The target is the DNA protection during starvation protein from Agrobacterium fabrum.

Target sequence: MKTHKTKNDLPSNAKSTVIGILNESLASVIDLALVTKQAHWNLKGPQFIAVHELLDTFRTQLDNHGDTIAERVVQLGGTALGSLQAVSSTTKLKAYPTDIYKIHDHLDALIERYGEVANMIRKAIDDSDEAGDPTTADIFTAASRDLDKSLWFLEAHVQEKS

Starting minibinder sequence: SKEEEARATLEEAKGYMQQMAENGFEEELKAKVAEKMRQLYDLGVDEILAEASKAMLELHKALDAAQ

Backbone model:
């Protein structure tokens, strides 16, 4: 991977490594944001209004973290890769079901995907720090705090089975 | 009755949510809120579940504002 010239003095190999991590994370964050709206549009049930609004607050947080991640790529001299095709080829998320409508089924599908992204972003903290970019590790730490919180709120809405 | 039990459980959950809003997103309070939400789900009273979800939304807003 080649980077554009910048006065940022991180070593070239560190920049290349964390640009890869950032773009991989960006794809999954964008996919999760779309997943969040897909659920928001299609859920039904007695908790509908409150969960509907809760998911919009999650979407706003995801958009903000996605912006920060993408901007860090550019600050390091990379190209942020957030187009539909880039996201589709890069995301780790399984396709969201299109044949569910009950709030419980949507919550289960959301929990699976929020958990996947939360765990990925938590790992990215360590990977970015090991690559020598503690600023990128801090960016992922902030995203990790919000994702862990969102996941908790989703899980608290459903009966947990063993 | 299930409705009376659900209403009482909701009030307990709201109490823990209020403590969380005042004291922060702490593990002990998370566990207490989660347990009450689980009990509400087991009771299955739709009106009370709707109220619980609204309380959870207000908790999220409160925690977000304190950040």
């Amino acid at each position: 991977m080649k980077t554009h010239k910048t006065k940022n003095d991180l070593p070239s190999n560190a920049k290349s490594t964390v640009i890869g991590i950032l773009n991989e994370s960006l794809a999954s964050v964008i996919d999760l944001a779309l997943v969040t709206k897909q659920a928001h549009w299609n859920l039904k049930g007695p908790q509908f209004i409150a969960v509907h609004e809760l998911l919009d607050t999650f979407r706003t947080q995801l958009d903000n973290h996605g912006d920060t991640i993408a901007e860090r790529v550019v600050q390091l001299g990379g190209t942020a890769l957030g187009s539909l095709q880039a996201v589709s080829s890069t995301t780790k998320l399984k396709a969201y079901p299109t044949d569910i409508y009950k709030i419980h089924d949507h919550l289960d599908a959301l929990i699976e995907r929020y958990g996947e992204v939360a765990n990925m972003i938590r790992k990215a903290i360590d990977d970015s720090d090991e690559a020598g970019d503690p600023t990128t590790a801090d960016i992922f730490t902030a995203a990790s705090r919000d994702l862990d919180k969102s996941l908790w709120f989703l899980e608290a809405h459903v009966q947990e089975k063993s | 009755s299930k409705e009376e039990e659900a209403r009482a459980t909701l009030e307990e959950a709201k109490g823990y949510m209020q403590q969380m809003a005042e004291n922060g997103f702490e593990e002990e309070l998370k566990a207490k809120v989660a347990e009450k939400m689980r009990q509400l789900y087991d009771l299955g009273v739709d009106e009370i579940l709707a109220e619980a979800s609204k309380a959870m939304l207000e908790l999220h807003k409160a925690l977000d504002a304190a950040q």

All structures and outcomes here are computed predictions, not measurements, and real binding may differ.

## Candidate 1

Q: Binder M20, in helix 1, grazes target W152, while binder loop residue F25 rests against target K149 and W152. Which prediction fits M20S/F25Q: better, worse or tie?

A: Worse than the start, by far, and the binder cannot be placed reliably. Two polar replacements probably strip nonpolar cover from target W152, though their effects cannot be separated.

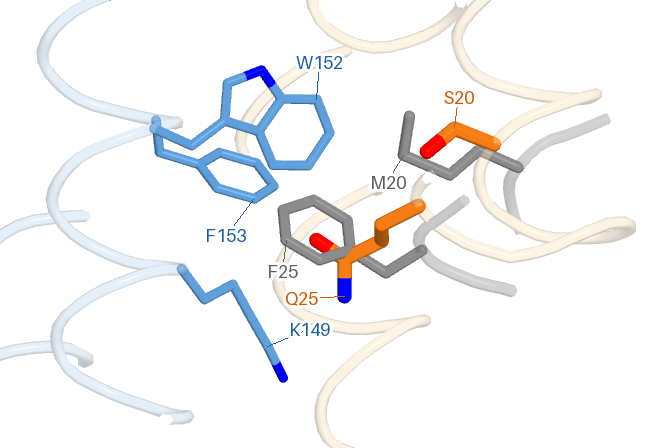
M20S/F25Q near target K149, W152 and F153, with old side chains gray, new ones orange and target residues blue. In every panel, a dashed line is a polar contact in that particular model; a bond that most other predictions lack is treated as absent in the text.

## Candidate 2

Q: Binder M20 grazes target W152. In helix 2, binder Y41 contacts target Q47, H157, V158 and Q159, hydrogen bonding to Q47 and the H157 backbone. Is complex formation predicted to be favoured or disfavoured by M20F/Y41L?

A: Favoured, making this the best design so far. Binder F20 lies against target W152. Binder L41 keeps target H157, V158 and Q159 and forms a backbone hydrogen bond to Q159, while binder R38 gains a salt bridge to target E160. The smaller leucine may let helix 2 settle against the target's tail, but this comparison isolates neither substitution.

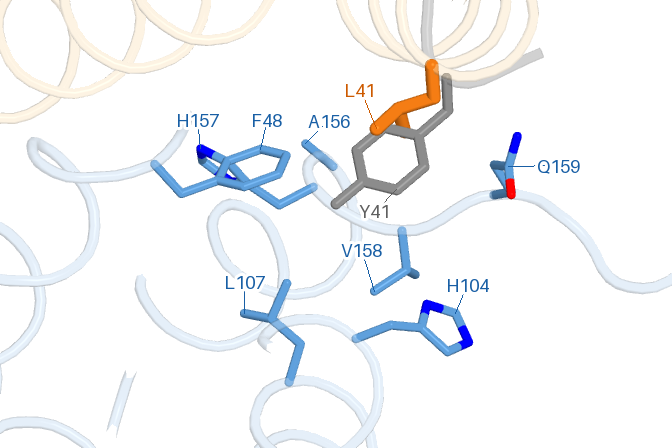
Y41L beside target H157, V158 and Q159.

## Candidate 3

Q: Binder K30 and V33, in helix 2, both touch target W152. In your opinion, does K30W/V33F push predicted affinity up or down?

A: Down, steeply. Both new rings reach target A156, and W30 also touches target W152, but the salt bridge to target E160 and hydrogen bonds to target Q159 disappear. The added bulk may displace helix 2.

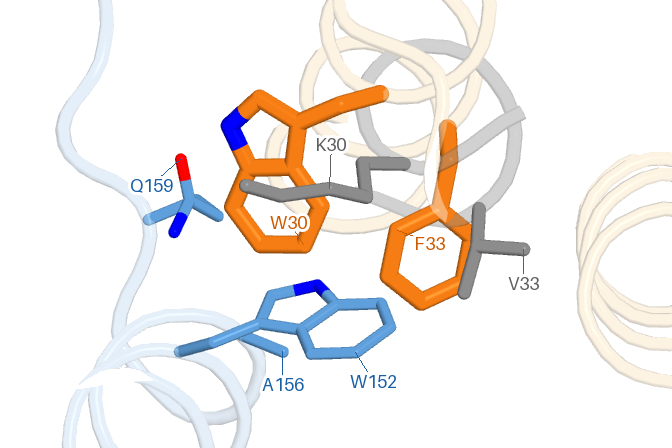
K30W/V33F with target W152, A156 and Q159.

## Candidate 4

Q: Binder H60, in helix 3, nestles among target L54, T57, F58 and F153. Is H60Y expected to increase affinity?

A: No; a large decrease is expected, and no dependable binding arrangement emerges. Tyrosine may be too long for a site that accommodates histidine's compact ring.

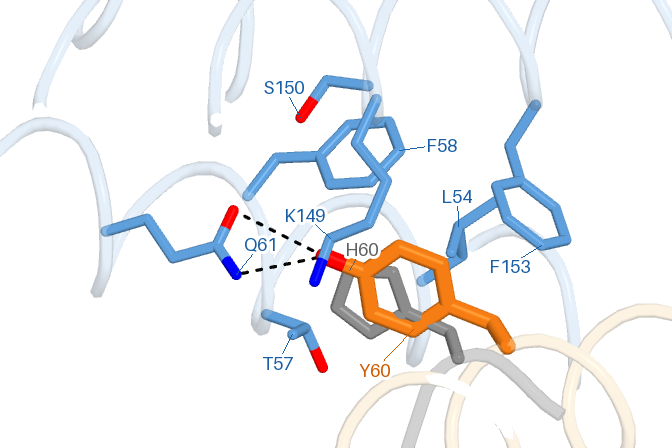
H60Y among target L54, T57, F58 and F153.

## Candidate 5

Q: Binder F20 leans on target W152 from helix 1. What does F20I do to predicted affinity?

A: Nothing meaningful, so F20 stays. Isoleucine makes no lasting target contact and some polar links elsewhere vanish, but binder F25 returns to target W152 and binder M37 meets target A156. These gains may offset the losses.

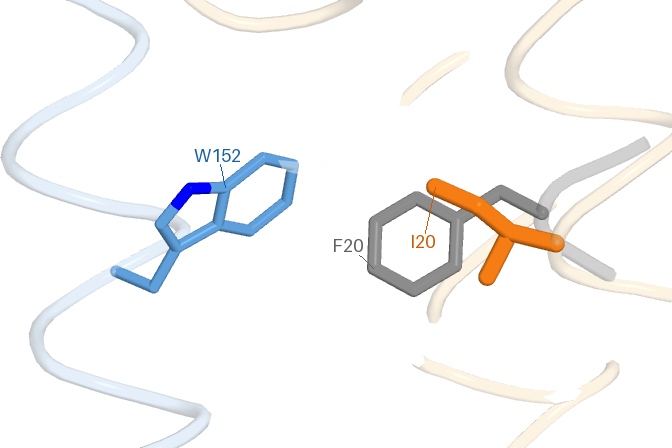
F20I next to target W152.

## Candidate 6

Q: Binder V33 sits against target W152. Would the binder be predicted to bind better or worse after V33W?

A: Much worse, apparently, and its position on the target becomes uncertain. A large indole probably cannot fit the space valine occupies between helix 2 and the target.

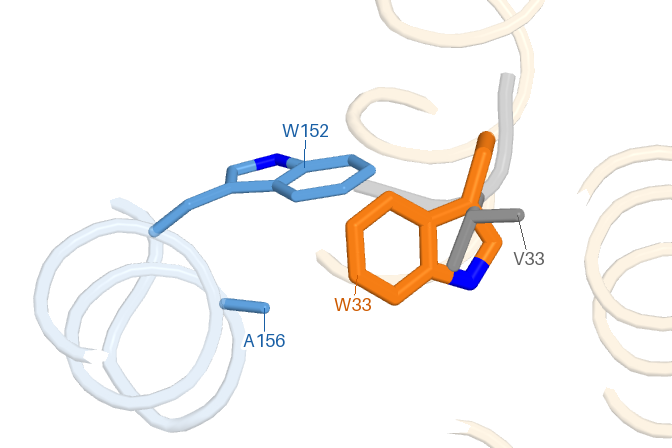
V33W near target W152 and A156.

## Candidate 7

Q: Binder H60 contacts target L54, T57, F58 and F153. How would you tag the prediction for H60Q: better, worse or tie?

A: Worse, by a wide margin, with no trustworthy placement. Glutamine can mimic some of histidine's hydrogen bonding but lacks its flat ring, which these mostly nonpolar neighbours may need.

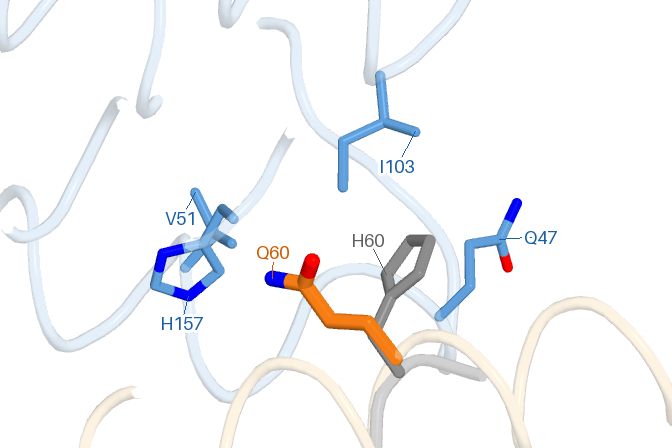
H60Q with target Q47, V51, I103 and H157, the earlier binder overlaid on the new pose.

## Candidate 8

Q: Binder H60 occupies the site around target L54 and F153, and the binder's terminal Q67 hydrogen bonds to target D146. Does H60I/Q67E favour or disfavour modelled complex formation?

A: It strongly disfavours it, leaving the new contacts uncertain. Branched isoleucine may fit poorly where a ring sat, and glutamate may repel target D146. Either or both could be responsible.

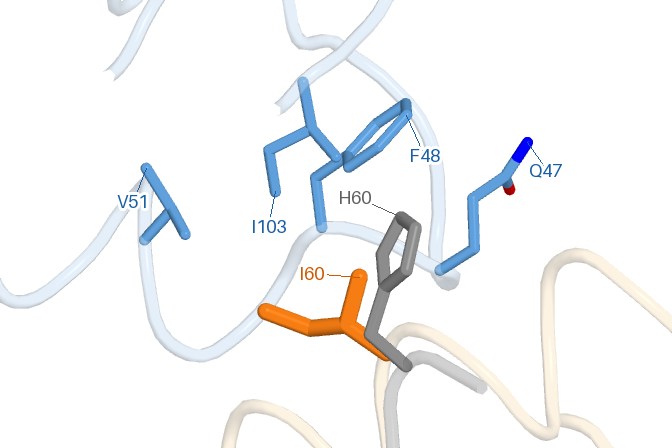
H60I with target Q47, F48, V51 and I103, the earlier binder overlaid on the new pose.

## Candidate 9

Q: In helix 3, binder K54 brushes target A50, and binder D64 hydrogen bonds to target Q61. Do you think K54M/D64N moves predicted affinity up or down?

A: Down. Binder M54 settles against target A50 and binder N64 hydrogen bonds to target Q61 and K149. However, binder K61 loses its salt bridge to target E53, and binder Q67 its hydrogen bond to target D146. Those losses may outweigh the added contacts.

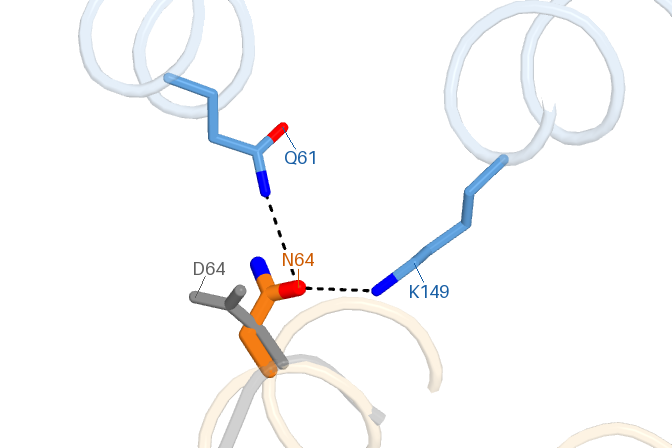
D64N beside target Q61 and K149.

## Candidate 10

Q: In helix 3, binder L49 just reaches target Q47, while binder H60 contacts target L54, T57, F58 and F153. Is L49H/H60T expected to raise affinity?

A: No; a large drop is expected. Binder H49 meets target F48, but binder T60 retains only target L54 and F153, and the salt bridge to target E160 is lost. Threonine probably underfills the site, although L49H may share the blame.

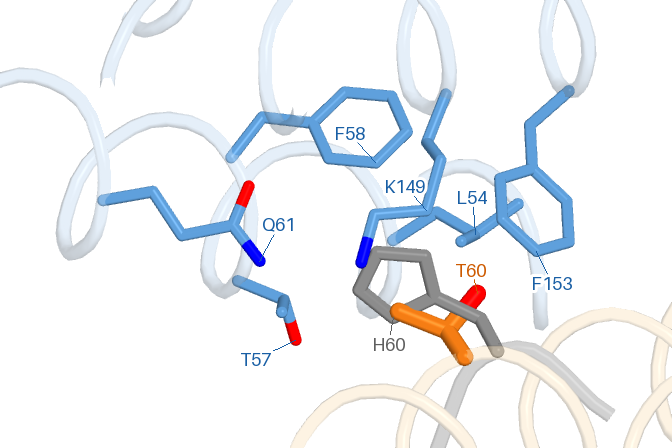
H60T among target L54, T57, F58 and F153.

## Candidate 11

Q: In helix 2, binder K30 lies against target W152, and binder R38 forms a salt bridge with target E160. What does K30V/R38I do to computed affinity?

A: Lowers it sharply, and no credible complex results. Isoleucine cannot form the salt bridge, and valine may be too short to reach the target's tryptophan as lysine does.

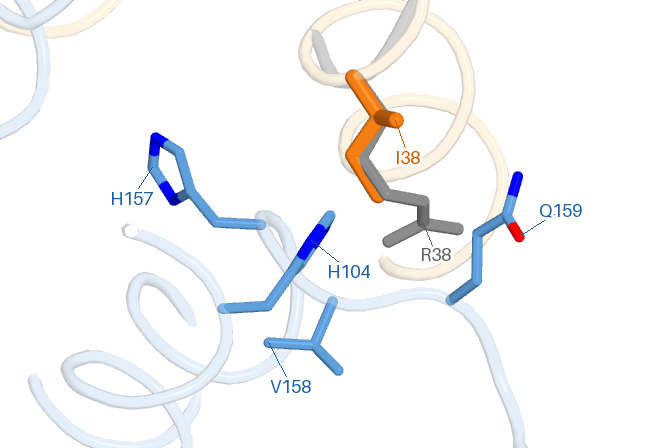
R38I with target H157, V158 and Q159, the earlier binder overlaid on the new pose.

## Candidate 12

Q: In helix 3, binder A50 skims target P46 and Q47, and binder M56 presses against target W152, F153 and H157. Would predicted binding be better or worse after A50Y/M56H?

A: Worse, apparently, and the binder docks differently. Its Y50 now covers target W152, F153 and A156, while its H56 hydrogen bonds to target H157 and the backbone of target Q47 and A50. These new contacts seem not to make up for the original fit around methionine.

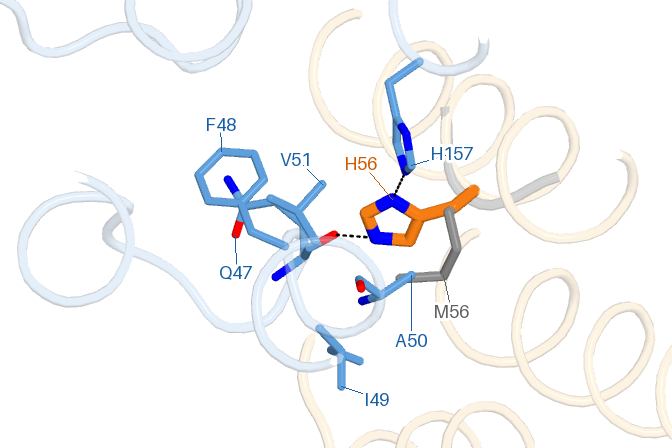
M56H with target Q47, F48, A50 and H157, the earlier binder overlaid on the new pose.

## Candidate 13

Q: Binder S53, in helix 3, hydrogen bonds to target H157. Is the predicted verdict on S53Y better, worse or tie?

A: Better, so S53Y joins M20F/Y41L in the best design so far. Tyrosine lies against target F48, V51 and H157, and binder K30 gains a salt bridge to target E155, although the one to target E160 is lost. Burying more nonpolar surface may repay the loss of serine's hydrogen bond.

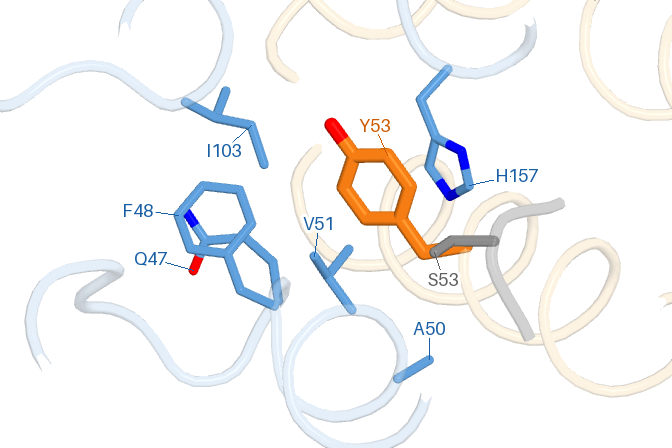
S53Y near target F48, V51 and H157.

## Candidate 14

Q: Binder V33 now touches target A156. Is complex formation expected to be favoured or disfavoured by V33L?

A: Neither; it is about the same, and V33 stays. Leucine keeps the contact, and binder R38 gains a hydrogen bond to the backbone of target Q159. There appears to be room for a slightly larger aliphatic side chain, but little reward.

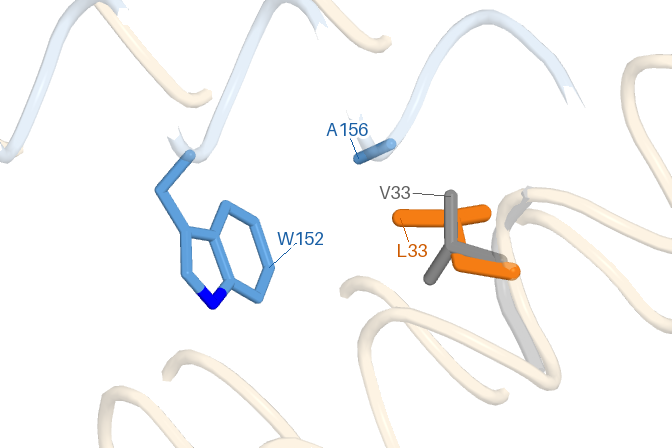
V33L beside target W152 and A156.

## Candidate 15

Q: In helix 3, binder A50 contacts target Q47, and binder L59 rests on target F153. Would you say A50S/L59W sends predicted affinity up or down?

A: Far down, with the binder's placement in doubt. Tryptophan may crowd target F153, though a cost from the more polar serine cannot be excluded.

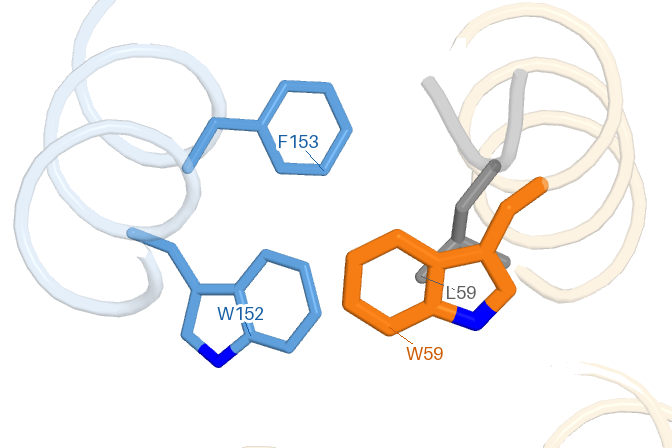
L59W next to target W152 and F153.

## Candidate 16

Q: Binder H60 touches target L54, F58 and F153, while binder Q67 now only brushes target K149. Is H60W/Q67F expected to increase affinity?

A: No; a large decrease is expected, with no reliable docking. Tryptophan probably overfills the histidine site, and the part played by the terminal phenylalanine is unknown.

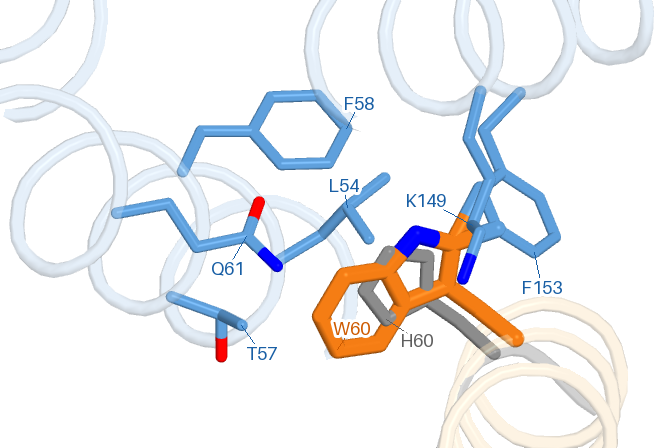
H60W among target L54, F58 and F153.

## Candidate 17

Q: Binder M56 lies against target F153, A156 and H157. What does M56S do to modelled affinity?

A: Lowers it greatly, and the binder has no convincing position. Small, polar serine likely leaves a gap where methionine's flexible, nonpolar chain fills the middle of the interface.

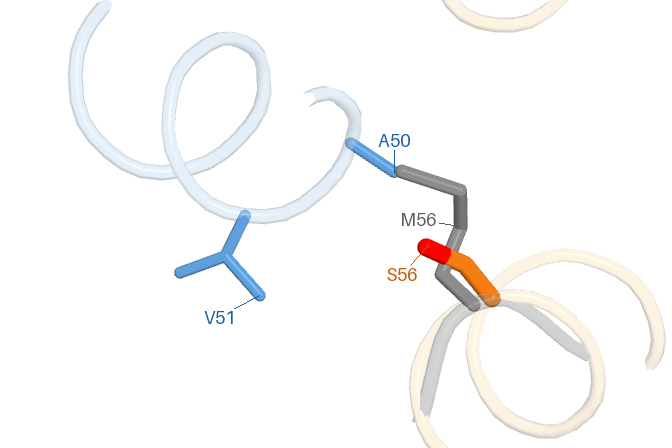
M56S with target A50 and V51, the earlier binder overlaid on the new pose.

## Candidate 18

Q: Binder F20 contacts target W152, and binder Y53 contacts target F48, V51 and H157. Would the binder be expected to bind better or worse after F20M/Y53S?

A: Better, and both substitutions are kept. The binder shifts, with its M20 only grazing target W152 and its S53 touching target Q47 and hydrogen bonding to target H157. Binder V33, R38 and L41 regain target W152, E160 and H157, respectively, while binder K30 loses target E155 and A156.

This design differs from candidate 2 only at position 20, so the successive gains suggest that methionine suits that position better than phenylalanine when S53 is present. Its own contacts do not explain why.

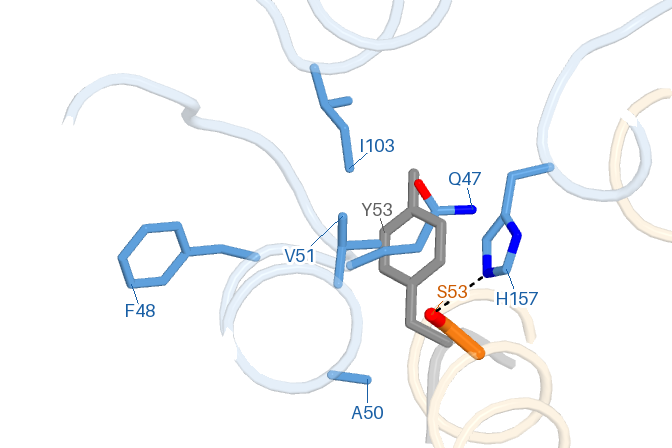
Y53S near target Q47, F48, V51 and H157.

## The resulting design

Best design overall: SKEEEARATLEEAKGYMQQMAENGFEEELKAKVAEKMRQLLDLGVDEILAEASKAMLELHKALDAAQ

With positions 20 and 53 restored, Y41L is the only difference from the start. That isolates it as the source of a large predicted improvement, and the interface is modelled with confidence.

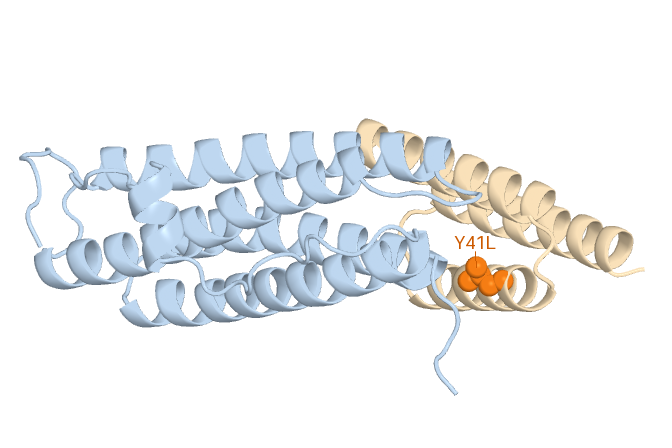
The whole final complex, with the target pale blue, the binder pale orange and the Y41L side chain as orange spheres.

## What this target wants

The predictions favour a close-fitting helix 3. Binder H60 sits against target L54, F58 and F153, and every candidate that replaces it does far worse, suggesting a need for its compact ring. Binder position 56 favours a long, nonpolar methionine against target W152, F153 and H157, with binder L57, L59 and L63 extending the nonpolar face. Around it, binder K61, D64 and Q67 make polar links to target E53, Q61 and D146, respectively.

In helix 2, the predictions favour leucine over tyrosine at position 41, beside target H157, V158 and Q159, with binder R38 pairing with target E160. Binder F25, K30 and a modest aliphatic residue at position 33 surround target W152. Binder position 53 is more flexible: tyrosine helps alongside F20, while the best design pairs serine with M20.

The predictions argue against replacing binder H60, shrinking M56 to serine or putting a bulky aromatic at position 33. Changes to binder F25, K30, R38 and L59 also look risky, though each appears only alongside another substitution. Extra bulk and new contacts can cost more than they bring when they disturb the existing fit.